# Editing a minibinder against L-2-amino-thiazoline-4-carboxylic acid hydrolase

Target, the hydrolase from Lachnospiraceae (possibly one domain of it): MSEERMGNERETQINRNAIGHRAAWMGLIYEEAVKAGMDIEDVMRKAIAKRGEKDGEKFRARCEDTSDLSSFREVFLDDLGMSTFDMEVDECTADDLKIQFHYCPLLAAWKDLGMDDGQCAKLCDIAMDGDRNIASAMGLKFDLNGAIAEGCATCRLHFHK

Starting minibinder, 91 residues: QPFTPEEVARTIESAIRRAQKVLERAAAMDSIDEAKFLLASGVQRFGDEAENYRKVLGARDDANDRSYDLLAELQQLIDQMRAMFEELERQ

Predicted starting complex, target first:
């Protein structure tokens, strides 16, 4: 029987607040750049891609077996990450890892700033360059088969060979 | 890929199960402060999820009565979290 530890919900909320804070910076920087007539999307995607690549290299180094996506799942999804995004794993085999995110603290932060649906969808796709580059560093393909920011019920992430 | 009506309903059912666990855990906690924290976090999280589901259902021509019933059930659970939080606040 699982036990809720004293710190788990507090750690989740701290993590959501930290994610929301960086998401707010990301959104405001994007808005101010657009007002200034700057096309900042490519710069943002490059920066986030570099972060994703570094994260993916760390995950790859920790994988017990990089040819088995159940090994990737164990390093990519920890309890804190899963609770932070209210994640649900739909499938995990040697070839496929399918995850649904029921909650997105980044999107929550952008909505709090009053950003419209189009802005939120754009920022969400830019942020997904992180996951795209984690996948690339792992030698995997990545599909985003739905996103809350694009009007879907959940975010559907699919890592596969 | 668009979600089918059945997939939307299953998504809301998942949220209901997770919300029920929050209420059960909060009721079982010895610490009033930790129970209040768990409930407040749940109200925020599931409130955001429920609002998203309402938008998803409202934007569809094929939404079924079951999904609306499930959304109403989720909202009742959120209201229970809020009510429990308020009772603990008075202690």
């Amino acid at each position: 029987m699982s036990e809720e530890r004293m710190g788990n919900e507090r750690e989740t909320q701290i993590n959501r607040n930290a994610i929301g804070h960086r998401a707010a910076w990301m959104g405001l920087i994007y808005e101010e750049a657009v007002k200034a007539g700057m096309d900042i999307e490519d710069v943002m995607r490059k920066a986030i891609a570099k972060r994703g690549e570094k994260d993916g290299e760390k995950f790859r180094a920790r994988c017990e077996d990089t040819s088995d996506l159940s090994s990737f799942r164990e390093v990519f999804l920890d309890d804190l990450g899963m609770s932070t995004f209210d994640m649900e794993v739909d499938e995990c085999t040697a070839d496929d890892l399918k995850i649904q995110f029921h909650y997105c603290p980044l999107l929550a932060a952008w909505k709090d700033l009053g950003m419209d649906d189009g802005q939120c969808a754009k920022l969400c796709d830019i942020a997904m360059d992180g996951d795209r580059n984690i996948a690339s560093a792992m030698g995997l393909k990545f599909d985003l088969n739905g996103a809350i920011a694009e009007g879907c019920a959940t975010c559907r992430l699919h890592f596969h060979k | 890929q668009p979600f089918t009506p059945e997939e939307v309903a299953r998504t809301i059912e998942s949220a209901i199960r997770r919300a029920q666990k929050v209420l059960e855990r909060a009721a079982a906690m010895d610490s009033i402060d930790e129970a209040k924290f768990l409930l407040a976090s749940g109200v925020q999280r599931f409130g955001d999820e429920a609002e998203n589901y309402r938008k998803v259902l409202g934007a569809r021509d094929d939404a079924n009565d079951r999904s609306y019933d499930l959304l109403a059930e989720l909202q009742q659970l959120i209201d229970q979290m809020r009510a429990m939080f308020e009772e603990l606040e008075r202690q």

The binder meets the target with two helices and an N-terminal loop. Helix 1 and the loop face the target's Cys152–Thr154 loop and the strand residues Glu88 and Arg156. Helix 2 runs from a helical patch of the target (Glu9, Arg10, Gln13, Arg16) toward its Tyr103, and both helices reach the target's Asp86 and His102.

All structures and binding effects here are computed, and none has been tested experimentally. Each round edits the reference, meaning the best design so far, and is compared with it.

## The helical patch and the Arg156 region

Round 1 makes F37L in helix 2, where the binder's Phe37 lies against the target's Glu9, Arg10 and Gln13. The variant's predicted binding is weaker than that of the reference, so the edit is dropped. Leu37 reaches only Arg10. The binder's Ser41 gains a hydrogen bond to target Gln13, but its Glu34 stops packing against target Arg10. Reduced coverage of the patch may explain the loss, at least in this starting design.

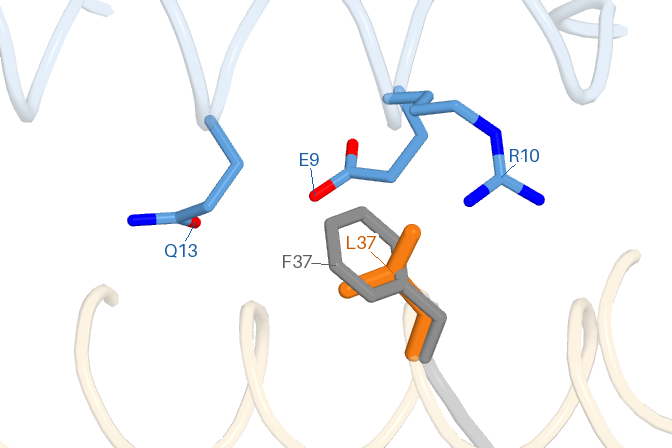
F37L beside the target's Glu9, Arg10 and Gln13, with the old side chain gray, the new one orange and target residues blue. Only one of the repeated predictions is pictured each time, with dashes for its possible hydrogen bonds; only those that persist from model to model count as bonds in the text.

Round 2 makes E7Y in helix 1, where the binder's Glu7 forms a salt bridge with target Arg156. The edit probably impairs binding by a large margin and is discarded. Tyr7 hydrogen-bonds to the target's Gln100 and rests against Arg156, but the charge pair is gone, and the binder's Phe3 and Thr11 lose some packing on the target loop. A neutral ring seems a poor substitute for a carboxylate here.

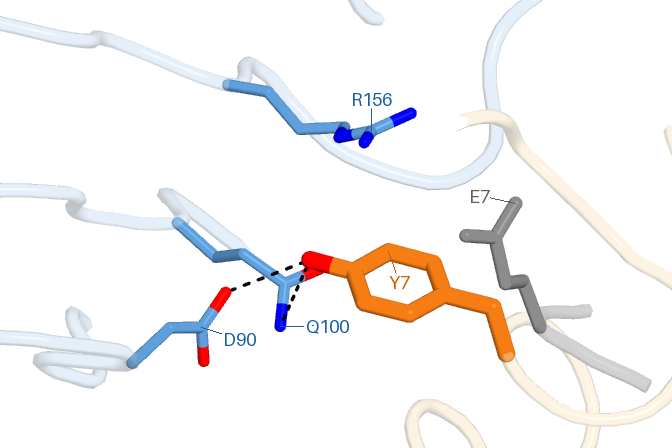
E7Y with the target's Asp90, Gln100 and Arg156.

Round 3 makes T11V one turn along helix 1, where the binder's Thr11 touches the target's Ala153 and Thr154. Applied to the reference, T11V is predicted to favor binding, and this variant becomes the new reference. Val11 keeps both contacts and adds target His102. Valine has nearly the shape of threonine, with a methyl in place of the hydroxyl, so it plausibly packs here without the cost of burying a polar group.

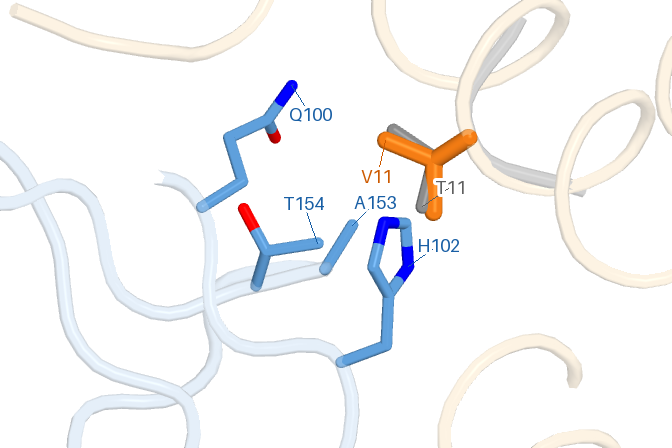
T11V with the target's Gln100, His102, Ala153 and Thr154.

Round 4 makes E34M in helix 2, where the binder's Glu34 forms a salt bridge with target Arg10. Predicted binding goes down, and Glu34 stays. Met34 lies against the target's Met6 and Arg10, but this nonpolar contact apparently does not repay the lost charge pair.

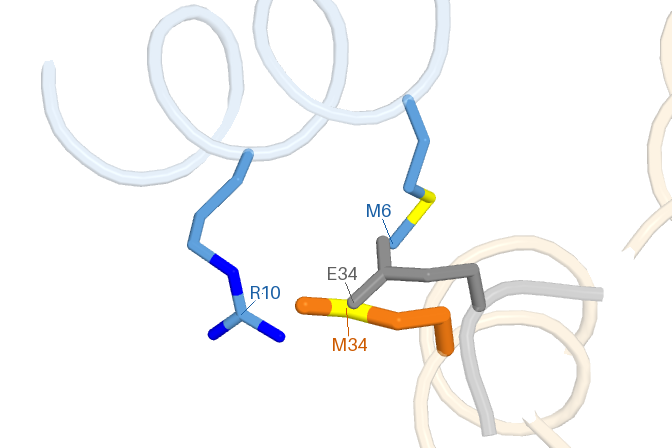
E34M with the target's Met6 and Arg10.

## Around Asp86, His102 and Arg156

Round 5 makes E49Q in helix 2, where the binder's Glu49 touches target His102 and sits near the similarly charged Asp86. The variant is predicted to bind more strongly than the reference and replaces it, so later rounds carry T11V/E49Q. Gln49 hydrogen-bonds to the target's Asp86 and packs against Tyr103. The amide likely turns a repulsion into an attraction at almost the same size. That seems to outweigh losses elsewhere, including hydrogen bonds from binder Ser14 to target Glu88 and from binder Asn52 to the backbone of target Ala153.

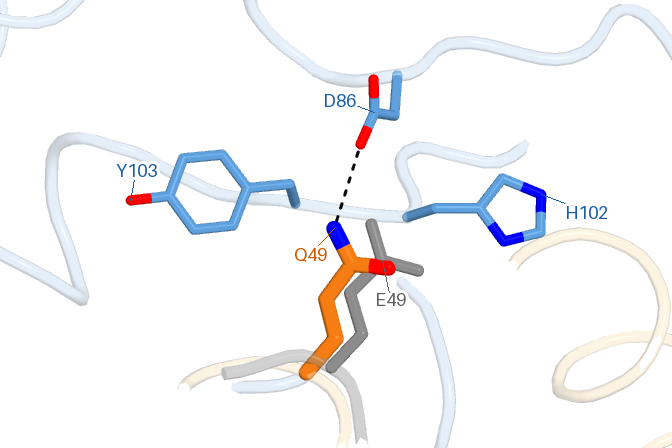
E49Q with the target's Asp86, His102 and Tyr103.

Round 6 makes E7W, replacing the binder glutamate that pairs with target Arg156. It probably impairs binding severely and is not kept. Trp7 contacts the target's Gln100, Ala153 and Arg156, while the binder's Phe3 loses touch with Ala153 and Thr154. Both aromatic replacements remove the salt bridge and disturb Phe3, so lost charge and added bulk may each contribute.

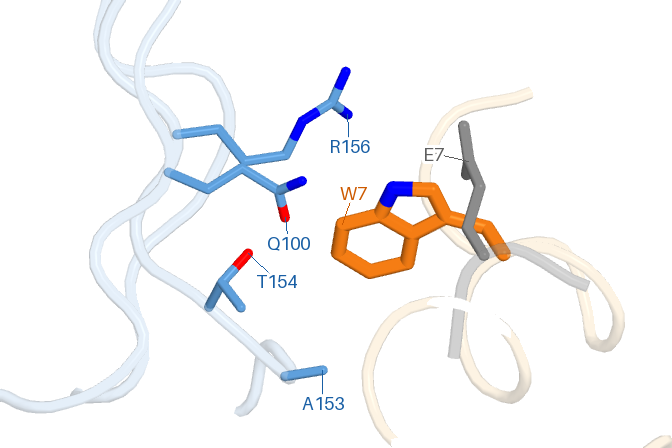
E7W with the target's Gln100, Ala153, Thr154 and Arg156.

Round 7 makes R18I in helix 1, where the binder's Arg18 forms a salt bridge with target Asp86 and leans on His102. In the model this edit disfavors binding, so Arg18 remains. Ile18 only grazes Asp86, and the binder's Gln49 also loses its hydrogen bond to that residue, though new bonds form to the target's Tyr103 and His102 backbone. A short hydrocarbon side chain presumably has neither the reach nor the charge to suit this aspartate.

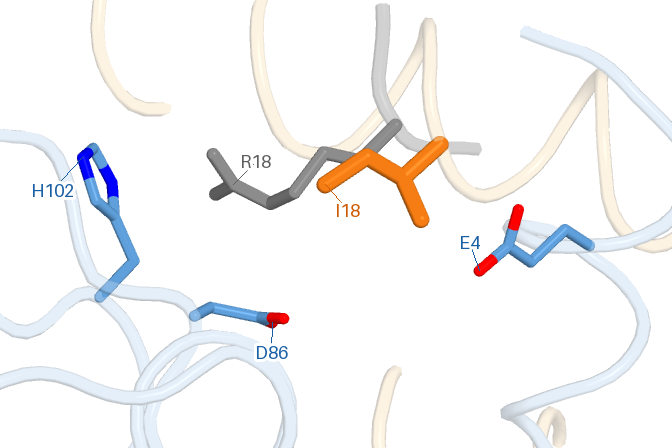
R18I with the target's Glu4, Asp86 and His102.

## Along the two helices

Round 8 makes R17Q in helix 1, where the binder's Arg17 has no persistent target contact. Computed binding stays put, and the reference is unchanged. Gln17 has no lasting contact either, which suggests that this position lies outside the working interface.

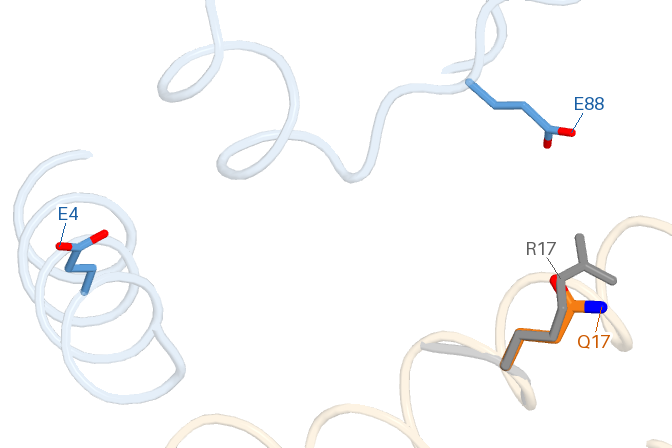
R17Q with the target's Glu4 and Glu88.

Round 9 makes F37E, with the binder's Phe37 now resting on the target's Arg10 and Gln13. The variant's predicted binding is on par with that of the reference, which is retained. Glu37 only brushes those residues and forms no salt bridge with Arg10. The ring's packing appears dispensable in this design.

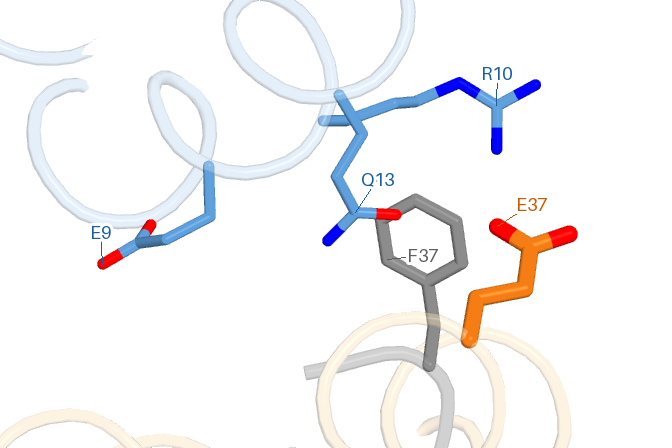
F37E with the target's Glu9, Arg10 and Gln13.

Round 10 makes V11I, where the binder's Val11 packs against the target's His102, Ala153 and Thr154. The edit probably makes no difference to binding, so valine stays. Ile11 touches the same residues. The spot seems to accept either branched nonpolar side chain, with no reward for the extra carbon.

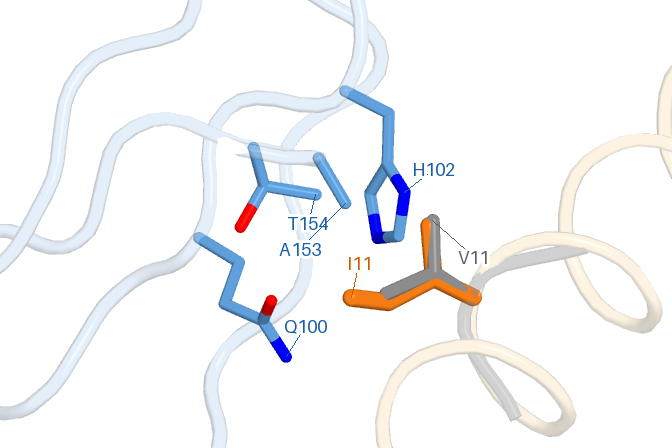
V11I with the target's Gln100, His102, Ala153 and Thr154.

Round 11 makes F37R, again replacing the binder ring that covers the target's Arg10 and Gln13. It is binding-neutral in the model and is not adopted. Arg37 gives up the packing and brings a positive charge near target Arg10. The contacts do not explain why this goes unpenalized, but tolerance of both charges suggests a loosely held position.

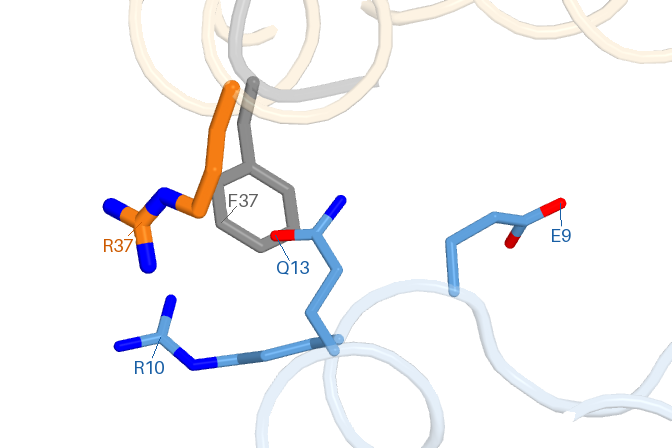
F37R with the target's Glu9, Arg10 and Gln13.

Round 12 makes S14E in helix 1, where the binder's Ser14 only skims the target's Glu88 and His102. Predicted binding holds level, and serine is kept. Glu14 packs against His102 while the binder's Arg18 ceases to, and the binder's own Arg10 gains a salt bridge with target Glu88. These exchanges may roughly cancel.

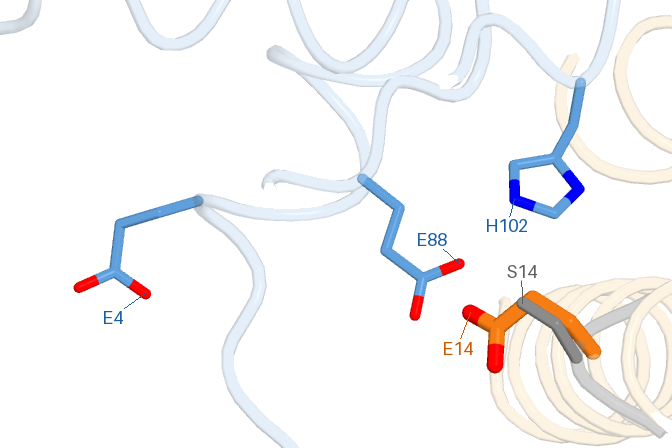
S14E with the target's Glu4, Glu88 and His102.

Round 13 makes K21Q in helix 1, where the binder's Lys21 does not consistently reach the target. The variant is expected to bind about as well as the reference, which stands. Gln21 also stays clear, so removing the charge likely changes little at the interface.

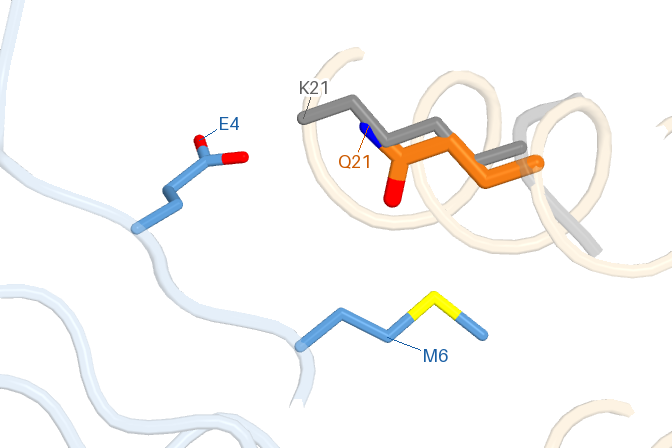
K21Q with the target's Glu4 and Met6.

Round 14 makes F37L, this time on the T11V/E49Q reference, where the binder's Phe37 contacts the target's Arg10 and Gln13. It probably leaves binding unchanged and is not carried forward. Leu37 makes only glancing contact with Arg10, and binder Ser41 again hydrogen-bonds to target Gln13. The contrast with round 1 may arise because Phe37 no longer reaches target Glu9 and has less to lose. An edit's predicted effect can depend on the design that receives it.

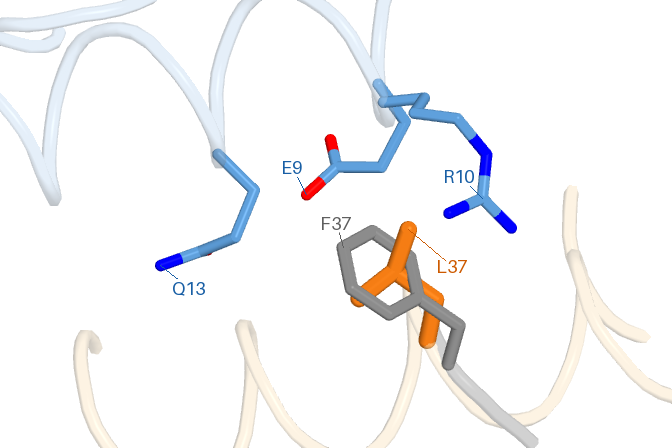
F37L with the target's Glu9, Arg10 and Gln13.

## The N-terminal loop

Round 15 makes P2G, where the binder's Pro2 lightly touches target Arg156. The edit is predicted to be binding-neutral, and proline stays. The backbone of Gly2 hydrogen-bonds to Arg156 while that of the binder's Gln1 lets go, so one bond apparently stands in for another.

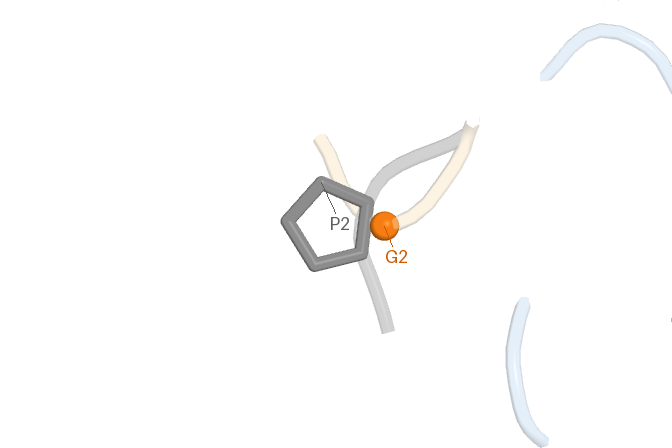
P2G, with no target residue near enough to be drawn.

## What the target asks of a binder

The best design overall is T11V/E49Q. Its predicted binding is far better than that of the starting design, and its interface is modeled with confidence.

Its sequence is: QPFTPEEVARVIESAIRRAQKVLERAAAMDSIDEAKFLLASGVQRFGDQAENYRKVLGARDDANDRSYDLLAELQQLIDQMRAMFEELERQ

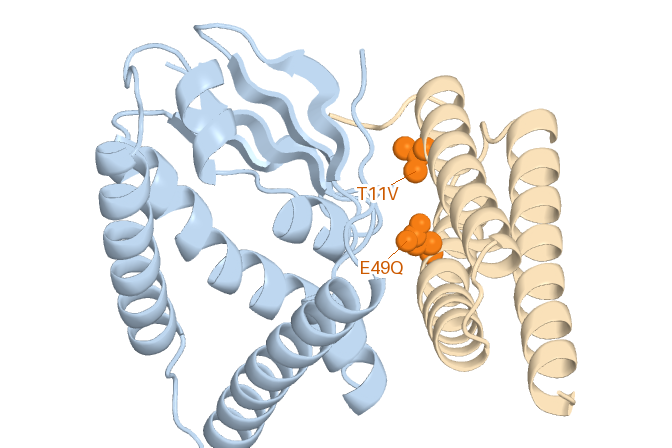
The final complex, with the target pale blue, the binder pale orange and the side chains changed by T11V/E49Q as orange spheres.

The predictions favor a branched nonpolar side chain, valine or isoleucine, at binder position 11, against the target's His102, Ala153 and Thr154. Beside target Asp86, they favor a neutral hydrogen-bond donor, glutamine, at binder position 49 and a long positive side chain, arginine, at 18. They also favor glutamate at binder position 7, opposite target Arg156. Glutamate is preferred to methionine at 34, although its salt bridge with target Arg10 is not among the final model's main contacts.

The binder's Phe3 on the target's Cys152–Thr154 loop, its Arg45 paired with target Asp86, and its Asn52 bonded to the backbone of target Cys152 also support the modeled interface, but no round edits them. Binder positions 2, 14, 17 and 21 tolerate the replacements tried, as does 37 once T11V/E49Q is in place.

The predictions argue against an acid at position 49 and against trading the salt bridges above for nonpolar contact, most strongly against a bulky aromatic at position 7.